Biochemist: The target is the small subunit of exodeoxyribonuclease VII from Allobaculum, or possibly one domain of it, and the binder is an antibody Fv.

Target sequence: MVQKTTAIPAPLDAQGQPMSFQKAMKRLEEIVNQLNDPNLDLETALVLYKEGLQISQFCSQQLDQFQMEMNQLSAQANRGDVHEA

Starting design: VH: EVQLVQSGAEVKKPGESLRISCKGSGYTFYSYYIEWVRQMPGKGLEWMGDIDIDDGDTTYSPSFQGHVTISADKSISTAYLQWSSLKASDTAMYYCARSDGLPGRPLGYWGQGTLVTVSS VL: DIVMTQTPLSLPVTPGEPASISCKSSQSLYDPLFELDFLTWYLQKPGQSPQLLIYWAKKRYSGVPDRFSGSGSGTDFTLKISRVEAEDVGVYYCQNYHNGQYTFGQGTKLEIK

This is the structural model for those sequences.
């Protein structure tokens, strides 16, 4: 049984727009690259880590939603429910 | 090292078109936005807009929407600021800048500026 | 739109004395996710591009001397220079980033009396 939860708000991009999944993944990759900098101070690392957690949670929620949609389409195809025009 | 190198000074007449450039080096150019900032003679800094180099998405300050065009060519690591018809009021110093990639978008890297003079 | 108001607009200072510059925003710059104020300070020395001094209201940028400090939260922010040196001459700007847009204060010109 799938429980419906309130969607996590999309993080904002640099233009103040809701991030697409693709932009969120790109930002997450950039954060990881910055966290690998050996000269990064602890305070900045913690701020980037916090941002990375927010984006990762958003991306996970989007993938879970996509998985549910794919499962519904597969169930319809297996039952033959899609034989209409 | 991160560098932003802008095109040279321009002297133009009203009604002429102009495109100035900002070339980035020392980093993965498409990973960061390029910001454009105007400074009129004797005045303060004004943000004009920016571009996501990766996909070309632009945002303009309401004061500059429809007055300039921001674009980029990521194959040569270059962003552009363009006017189709210059006015004398466009006389200013123009900077490009890049953030450090941190929340709050502090601008740690600045080009040297391009002086544009528009006079009849 | 956010309005950033700096005071004073002109600040003559004797070398070795402290200086203080105020920046007030029309809206809070506090971000509850990061628990930070997104307020940035720049110095533009005569004939130069702006340079980053302080970000997140209080954090000094790499290479910025300890005599510079930032304070404040919400809508009221202060840049302090504990002992002004001749090289500190120029125009100081506060700036915020909000809803995809940057806004600068009008600037404070620091000069030697």
């Amino acid at each position: 049984m799938v429980q419906k939860t309130t969607a996590i708000p999309a993080p904002l991009d640099a233009q103040g727009q809701p991030m697409s999944f693709q932009k969120a993944m790109k930002r997450l990759e950039e954060i990881v690259n910055q966290l690998n900098d050996p000269n990064l101070d602890l305070e900045t690392a913690l701020v980037l880590y916090k941002e990375g957690l927010q984006i990762s949670q958003f991306c996970s929620q989007q993938l879970d939603q996509f998985q549910m949609e794919m499962n519904q389409l597969s169930a319809q195809a297996n039952r033959g429910d899609v034989h209409e025009a | 090292e991160v560098q932003l190198v802008q095109s040279g000074a321009e002297v133009k007449k009203p009604g002429e078109s102009l495109r100035i450039s900002c070339k980035g080096s020392g980093y993965t150019f498409y990973s960061y936005y390029i910001e454009w900032v105007r400074q009129m003679p004797g005045k303060g800094l004004e943000w004009m807009g920016d571009i996501d180099i990766d996909d070309g998405d632009t945002t303009y300050s309401p004061s500059f929407q429809g007055h300039v065009t921001i674009s980029a060519d990521k194959s040569i690591s270059t962003a552009y600021l363009q006017w189709s018809s210059l006015k004398a009021s466009d006389t200013a110093m123009y900077y490009c800048a890049r953030s450090d990639g941190l929340p709050g978008r502090p601008l740690g890297y600045w080009g040297q500026g391009t002086l544009v003079t528009v006079s009849s | 739109d956010i309005v950033m108001t700096q005071t004073p607009l002109s600040l003559p200072v004797t070398p070795g004395e402290p200086a203080s510059i105020s920046c007030k925003s029309s809206q809070s710059l506090y971000d509850p996710l990061f628990e930070l104020d997104f307020l940035t300070w720049y110095l533009q020395k005569p004939g130069q591009s702006p340079q980053l001094l302080i970000y997140w209201a209080k954090k000094r940028y790499s290479g910025v001397p300890d005599r510079f400090s930032g304070s404040g939260s919400g809508t009221d922010f202060t840049l302090k220079i504990s002992r002004v040196e001749a090289e500190d001459v120029g125009v100081y700007y506060c700036q915020n980033y909000h809803n995809g847009q940057y806004t600068f204060g009008q600037g404070t010109k620091l000069e030697i009396k």

How does this design sit on the target?

Structural biologist: All structures and binding effects here are computed rather than measured, and may be mistaken. Numbering runs sequentially along each chain, and residues not labelled heavy or light are the target's.

Heavy D52, D54, D55 and D57 in CDR-H2 form an acidic cluster against K23 and K26 on a target helix. In CDR-H3, the backbone of heavy G101 hydrogen-bonds to R27 and Q34. Another helical stretch presents V47 to heavy P103 and light F34, L36 and W56, while light K59 pairs with D41 and E43.

Biochemist: The first trial combines heavy S31E and D55K. What happens?

Structural biologist: Heavy S31 grazes K26 and E30, and heavy D55 forms a salt bridge with K23. The pair is predicted to be strongly deleterious. No reliable pose emerges, but both edits plausibly bring like charges together, glutamate near E30 and lysine near K23.

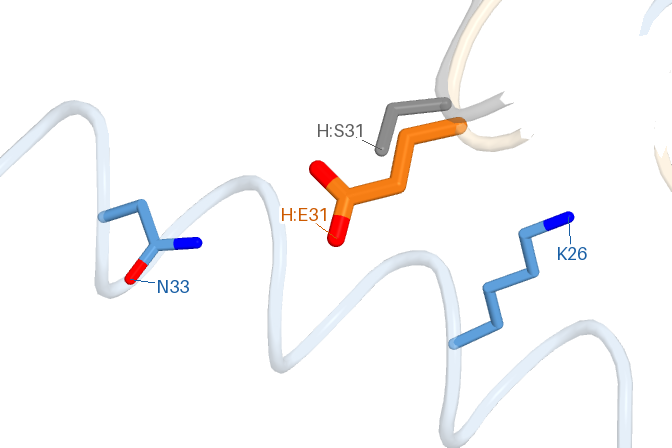
Heavy S31E is shown near K26 and N33, with the old side chain gray, the new one orange and target residues blue. Each close-up shows one of several predicted models, with close polar atoms joined by dashes; the text follows the consensus of the predictions, so the two can differ.

Biochemist: What about light F34P with light G100S?

Structural biologist: Light F34 in CDR-L1 rests against V47 and E51, while light G100 in CDR-L3 skims the A14 to G16 loop. Predicted affinity is much lower. The serine meets Q15 and hydrogen-bonds to its backbone, but the proline only brushes K50. Losing the aromatic cover over V47 may outweigh the gain, though the edits are not separated.

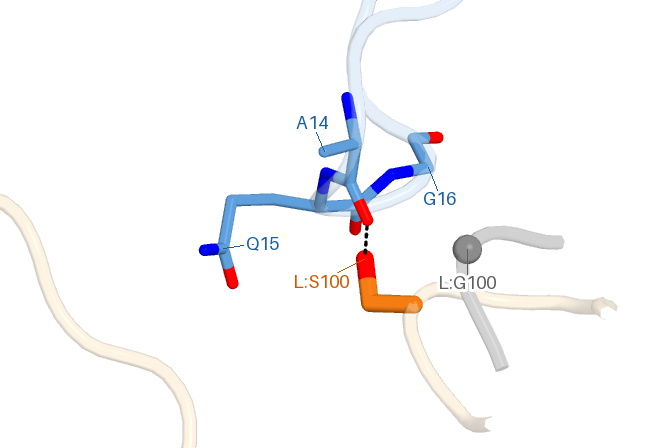
Light G100S is shown beside A14, Q15 and G16.

Biochemist: And light K59R?

Structural biologist: This CDR-L2 lysine makes salt bridges with D41 and E43. The edit is computed to be unfavorable. Arginine keeps both bridges and adds a hydrogen bond to T44, so the contacts do not explain the result.

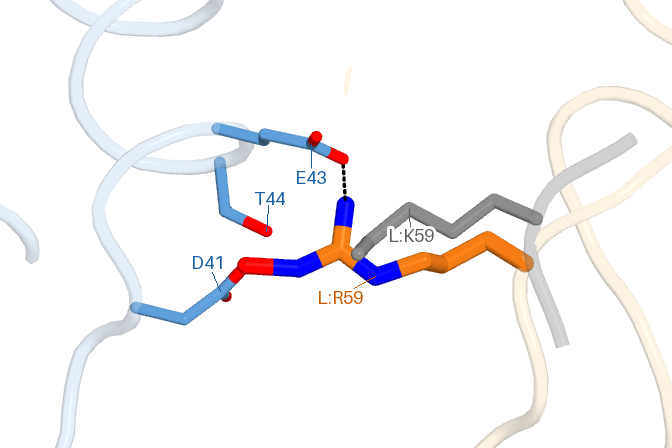
Light K59R is shown with D41, E43 and T44.

Biochemist: How does light L36T fare?

Structural biologist: Light L36 in CDR-L1 lies against V47. Its replacement is predicted to be highly deleterious, and the variant has no dependable pose. A shorter, more polar threonine probably shields the hydrophobic valine poorly.

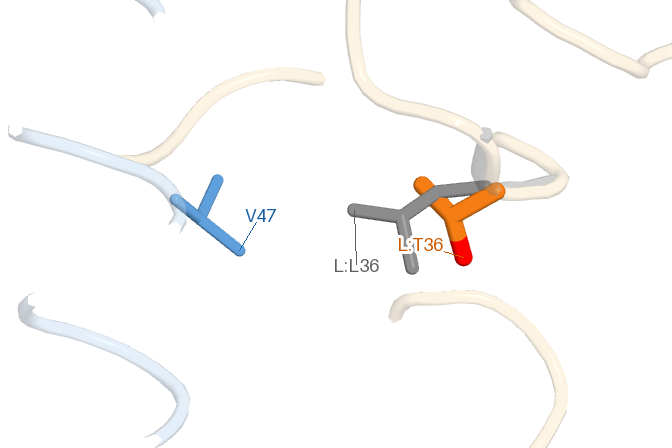
Light L36T is shown near V47, with the variant laid onto the earlier design's pose.

Biochemist: What does heavy L102V do?

Structural biologist: Heavy L102 in CDR-H3 leans on L48. Predicted affinity is higher with valine, and this variant becomes the parent sequence. Valine only grazes R27, Q34, T44 and L48, and heavy Y30 loses its backbone hydrogen bond to K26. The contacts offer no explanation, though a smaller residue might let the loop settle more easily.

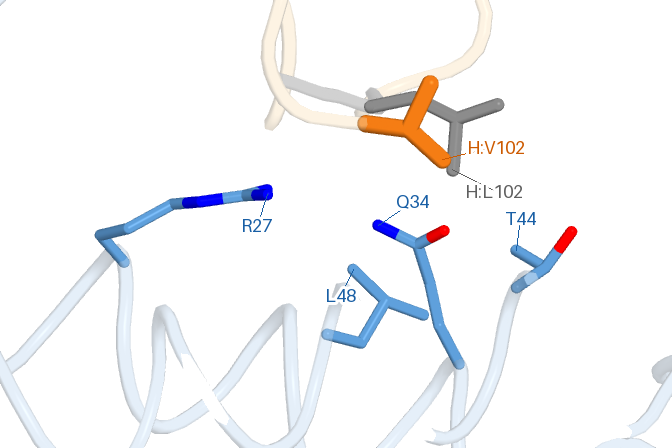
Heavy L102V is shown among R27, Q34, T44 and L48.

Biochemist: Next come heavy Y33D and D50E with light F34L and G100D. What follows?

Structural biologist: Heavy Y33 contacts A14, heavy D50 and light G100 skim the same loop, and light F34 covers V47, K50 and E51. The combination is computed to be unfavorable. Neither new heavy residue holds a steady contact, light D100 meets A14, and light L34 keeps K50 and E51 but loses V47. Heavy Y32 also lets go of E30. Removing two aromatic rings may be the cost, but no single edit can be blamed.

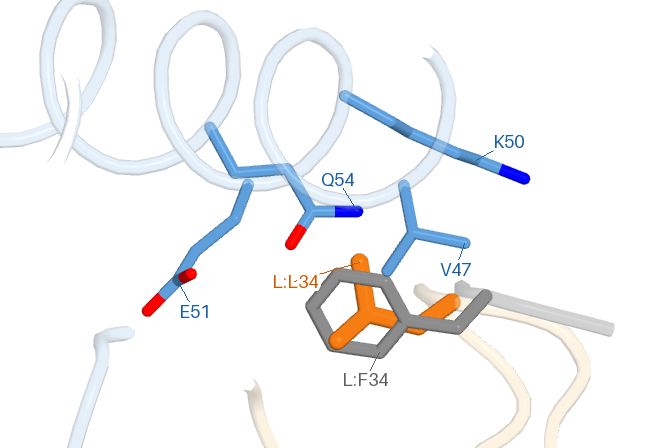
Light F34L is shown with V47, K50, E51 and Q54.

Biochemist: What about light E35Q?

Structural biologist: Light E35 in CDR-L1 forms a salt bridge with K50. The edit is predicted to be neutral and is not kept. Glutamine scarcely reaches K50, heavy Y30 regains its bond to K26, and heavy T59 loses one to Q15. The bridge seems to contribute little.

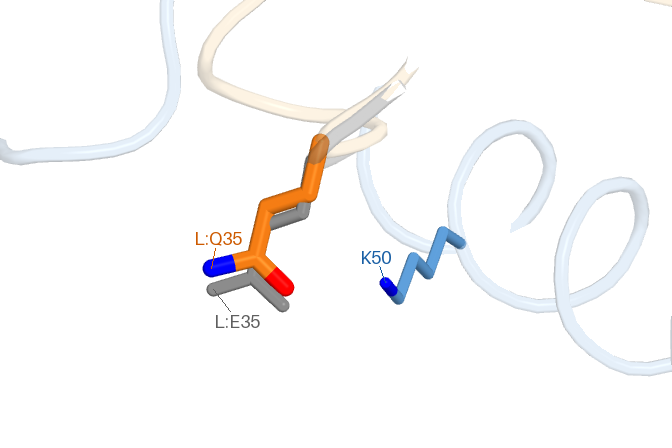
Light E35Q is shown beside K50.

Biochemist: And heavy S31K together with light L33Y?

Structural biologist: Heavy S31 in CDR-H1 only brushes K26 and E30, and light L33 in CDR-L1 rests on Q54. The pair is predicted to be beneficial, and both edits join the parent sequence. The lysine forms a salt bridge with E30. The tyrosine spreads across I8, P9, K50 and Q54, with backbone hydrogen bonding to K50, although heavy T59 loses its bond to Q15. Charge pairing and broader packing could each help.

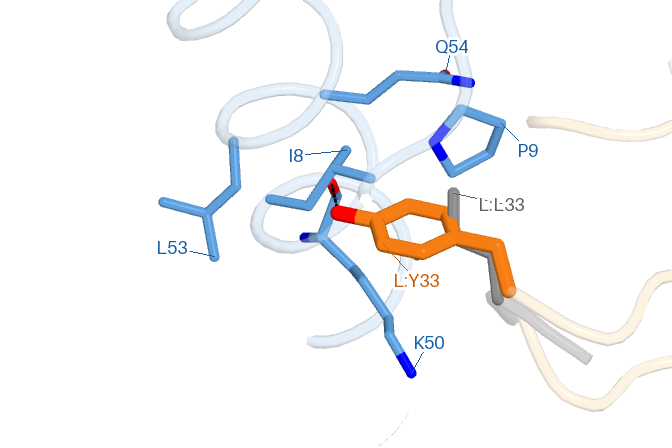
Light L33Y is shown with I8, P9, K50, L53 and Q54.

Biochemist: How does heavy P103F compare?

Structural biologist: This CDR-H3 proline sits against V47 and E51. With phenylalanine, predicted affinity is lower. The new ring retains only E51. Heavy Y32 loses E30 and light Y33 loses Q54, although light E35 gains a bridge to K50. Compact, rigid proline probably holds the loop in a shape that fits around V47.

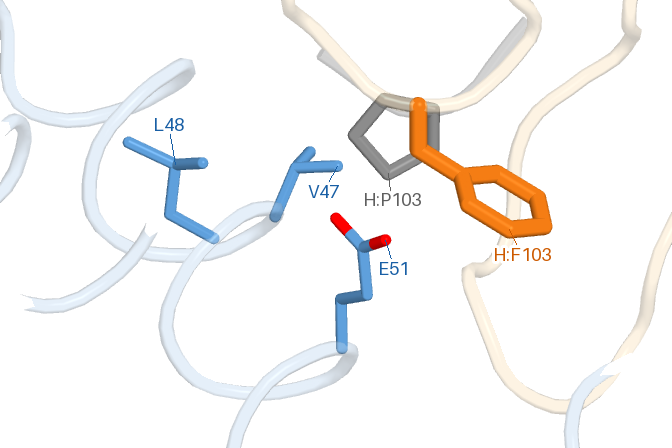
Heavy P103F is shown near V47, L48 and E51.

Biochemist: What comes of heavy Y30T?

Structural biologist: Heavy Y30 in CDR-H1 lies along K26. Predicted affinity is essentially unchanged, so the parent sequence stays. Threonine hardly touches K26, suggesting that this packing is dispensable.

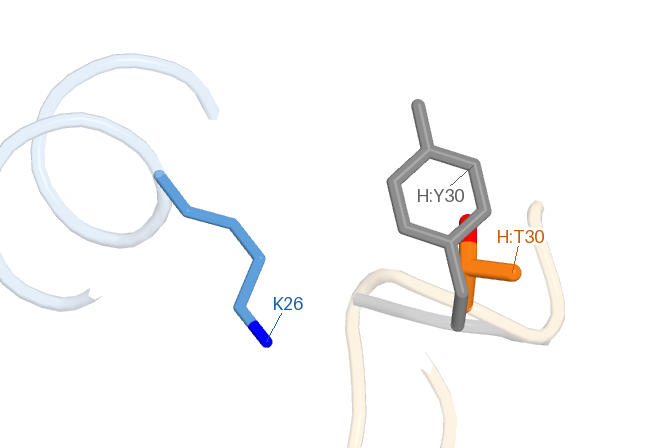
Heavy Y30T is shown beside K26.

Biochemist: And heavy K31R with light L36I?

Structural biologist: Heavy K31 pairs with E30, and light L36 covers V47. Together the edits are predicted to be neutral, and neither is retained. Arginine keeps the salt bridge and isoleucine keeps the hydrophobic contact, so preserving the chemistry appears sufficient here.

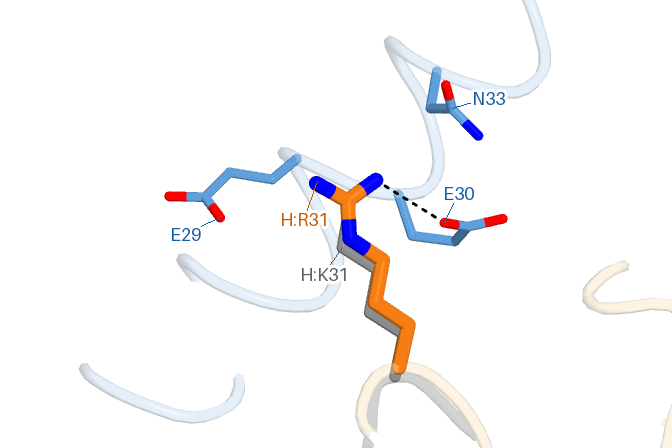
Heavy K31R is shown with E29, E30 and N33.

Biochemist: What about heavy K31T, Y32S and V102P with light Y33K?

Structural biologist: Heavy K31 and Y32 both engage E30, heavy V102 makes glancing contacts, and light Y33 spans I8, P9, K50 and Q54. This set is computed to be unfavorable. Heavy T31 merely grazes R27 and E30, heavy S32 bonds to K26 instead, and heavy P102 touches much as valine does. Light K33 keeps only Q54. Heavy Y30 gains N33, Q34 and D37, but that apparently cannot offset the contacts lost around E30 and K50.

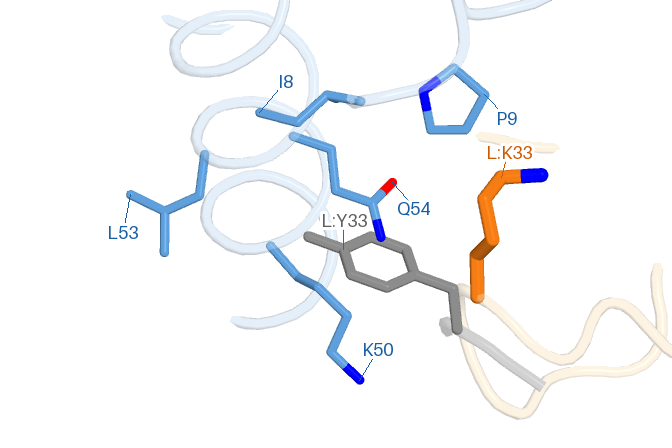
Light Y33K is shown with I8, P9, K50, L53 and Q54.

Biochemist: What does heavy D54W do?

Structural biologist: Heavy D54 in CDR-H2 forms a salt bridge with K26. The edit is predicted to be neutral, and aspartate stays. Tryptophan lies across Q22, K23 and K26, so added packing may compensate for the lost charge pair.

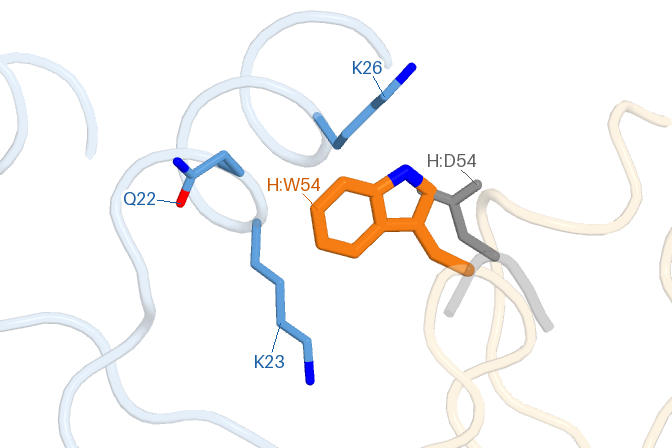
Heavy D54W is shown against Q22, K23 and K26.

Biochemist: How about heavy I53P, D57L, G101K and L107I together?

Structural biologist: Heavy I53 and L107 have no stable target contact, heavy D57 rests on K23, and heavy G101 bonds through its backbone to R27 and Q34. The combination is computed to be favorable, and all four edits enter the parent sequence. Heavy K101 keeps those backbone bonds and adds a salt bridge to E30, which loses its bonds to heavy K31 and Y32. Heavy L57 brushes Q15 and K23, heavy P53 and I107 still lack steady contacts, and heavy Y33 gains A14.

The new bridge may help, but it is not tested alone. There are also like charges close together, with heavy K101 near K26 and heavy D52 and D54 near E30.

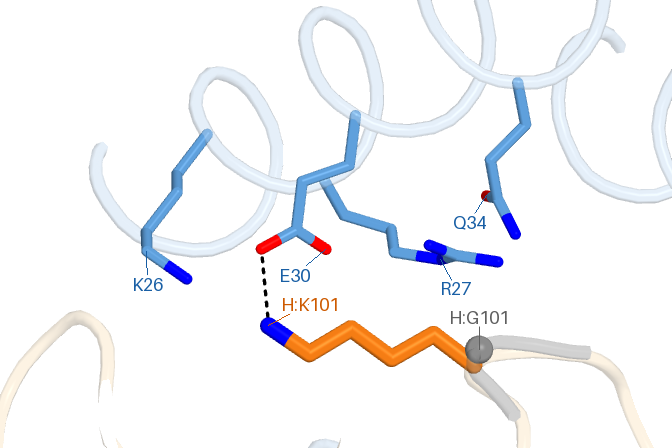
Heavy G101K is shown among K26, R27, E30 and Q34.

Biochemist: And heavy L57N with light Y55T, K59N and G100F?

Structural biologist: Heavy L57 grazes Q15 and K23, framework residue light Y55 brushes T44, and light G100 skims A14 to G16. Light K59 bridges D41 and E43. Predicted affinity is far lower, and the pose shifts. Light F100 lies against the A14 to G16 loop, but heavy N57 and light T55 hold no steady contact. Light N59 still touches E43 without either salt bridge, and heavy D52 loses its bridge to K26. Lost charge pairing is a plausible cause, though any of the edits could contribute.

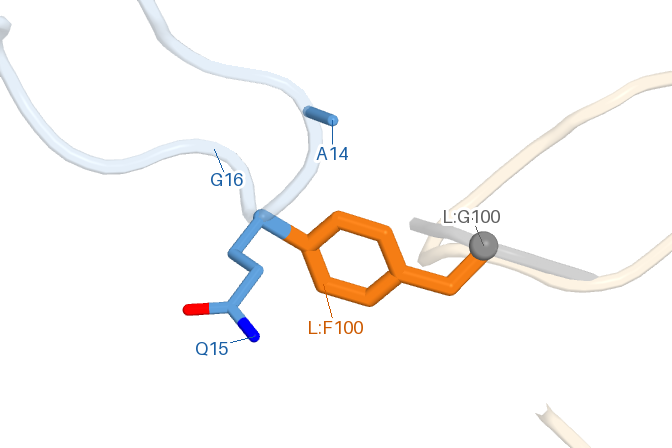
Light G100F is shown with A14, Q15 and G16, with the old binder laid onto the new pose.

Biochemist: Which design is best overall?

Structural biologist: It carries heavy S31K, I53P, D57L, G101K, L102V and L107I, plus light L33Y. Its predicted affinity is far higher than the starting design's, and its interface is modelled with confidence.

Final design: VH: EVQLVQSGAEVKKPGESLRISCKGSGYTFYKYYIEWVRQMPGKGLEWMGDIDPDDGLTTYSPSFQGHVTISADKSISTAYLQWSSLKASDTAMYYCARSDKVPGRPIGYWGQGTLVTVSS VL: DIVMTQTPLSLPVTPGEPASISCKSSQSLYDPYFELDFLTWYLQKPGQSPQLLIYWAKKRYSGVPDRFSGSGSGTDFTLKISRVEAEDVGVYYCQNYHNGQYTFGQGTKLEIK

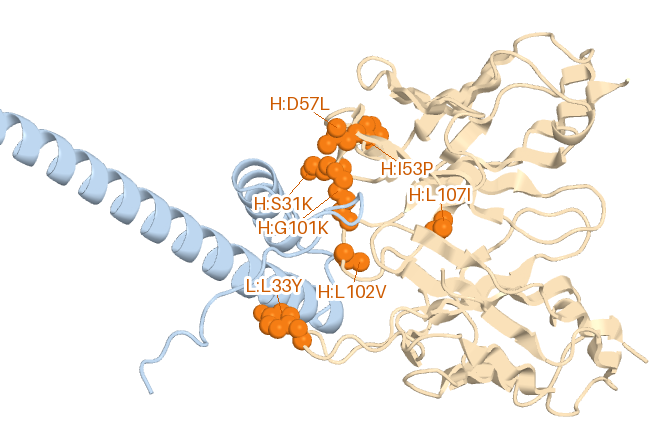
The whole final complex is shown with the target pale blue, the binder pale orange and side chains that differ from the start as orange spheres.

Biochemist: So what does this target want from a binder?

Structural biologist: The predictions favor hydrophobic cover over V47, from proline at heavy 103, aromatic rings at light 34 and 56, and leucine or isoleucine at light 36. Nearby, they favor valine over leucine at heavy 102, against L48.

They also favor matched charges: acidic heavy 52, 54 and 55 around K26, and lysine at light 59 for D41 and E43. Basic residues at heavy 31 and 101 near E30, and tyrosine at light 33 over K50 and Q54, look useful too, though that evidence comes from combined edits. Heavy 30, heavy 54 and light 35 each tolerate the one replacement tried.

The predictions argue against uncovering V47, putting a bulky ring at heavy 103, combining an acid at heavy 31 with a base at heavy 55, or replacing light K59, even with arginine.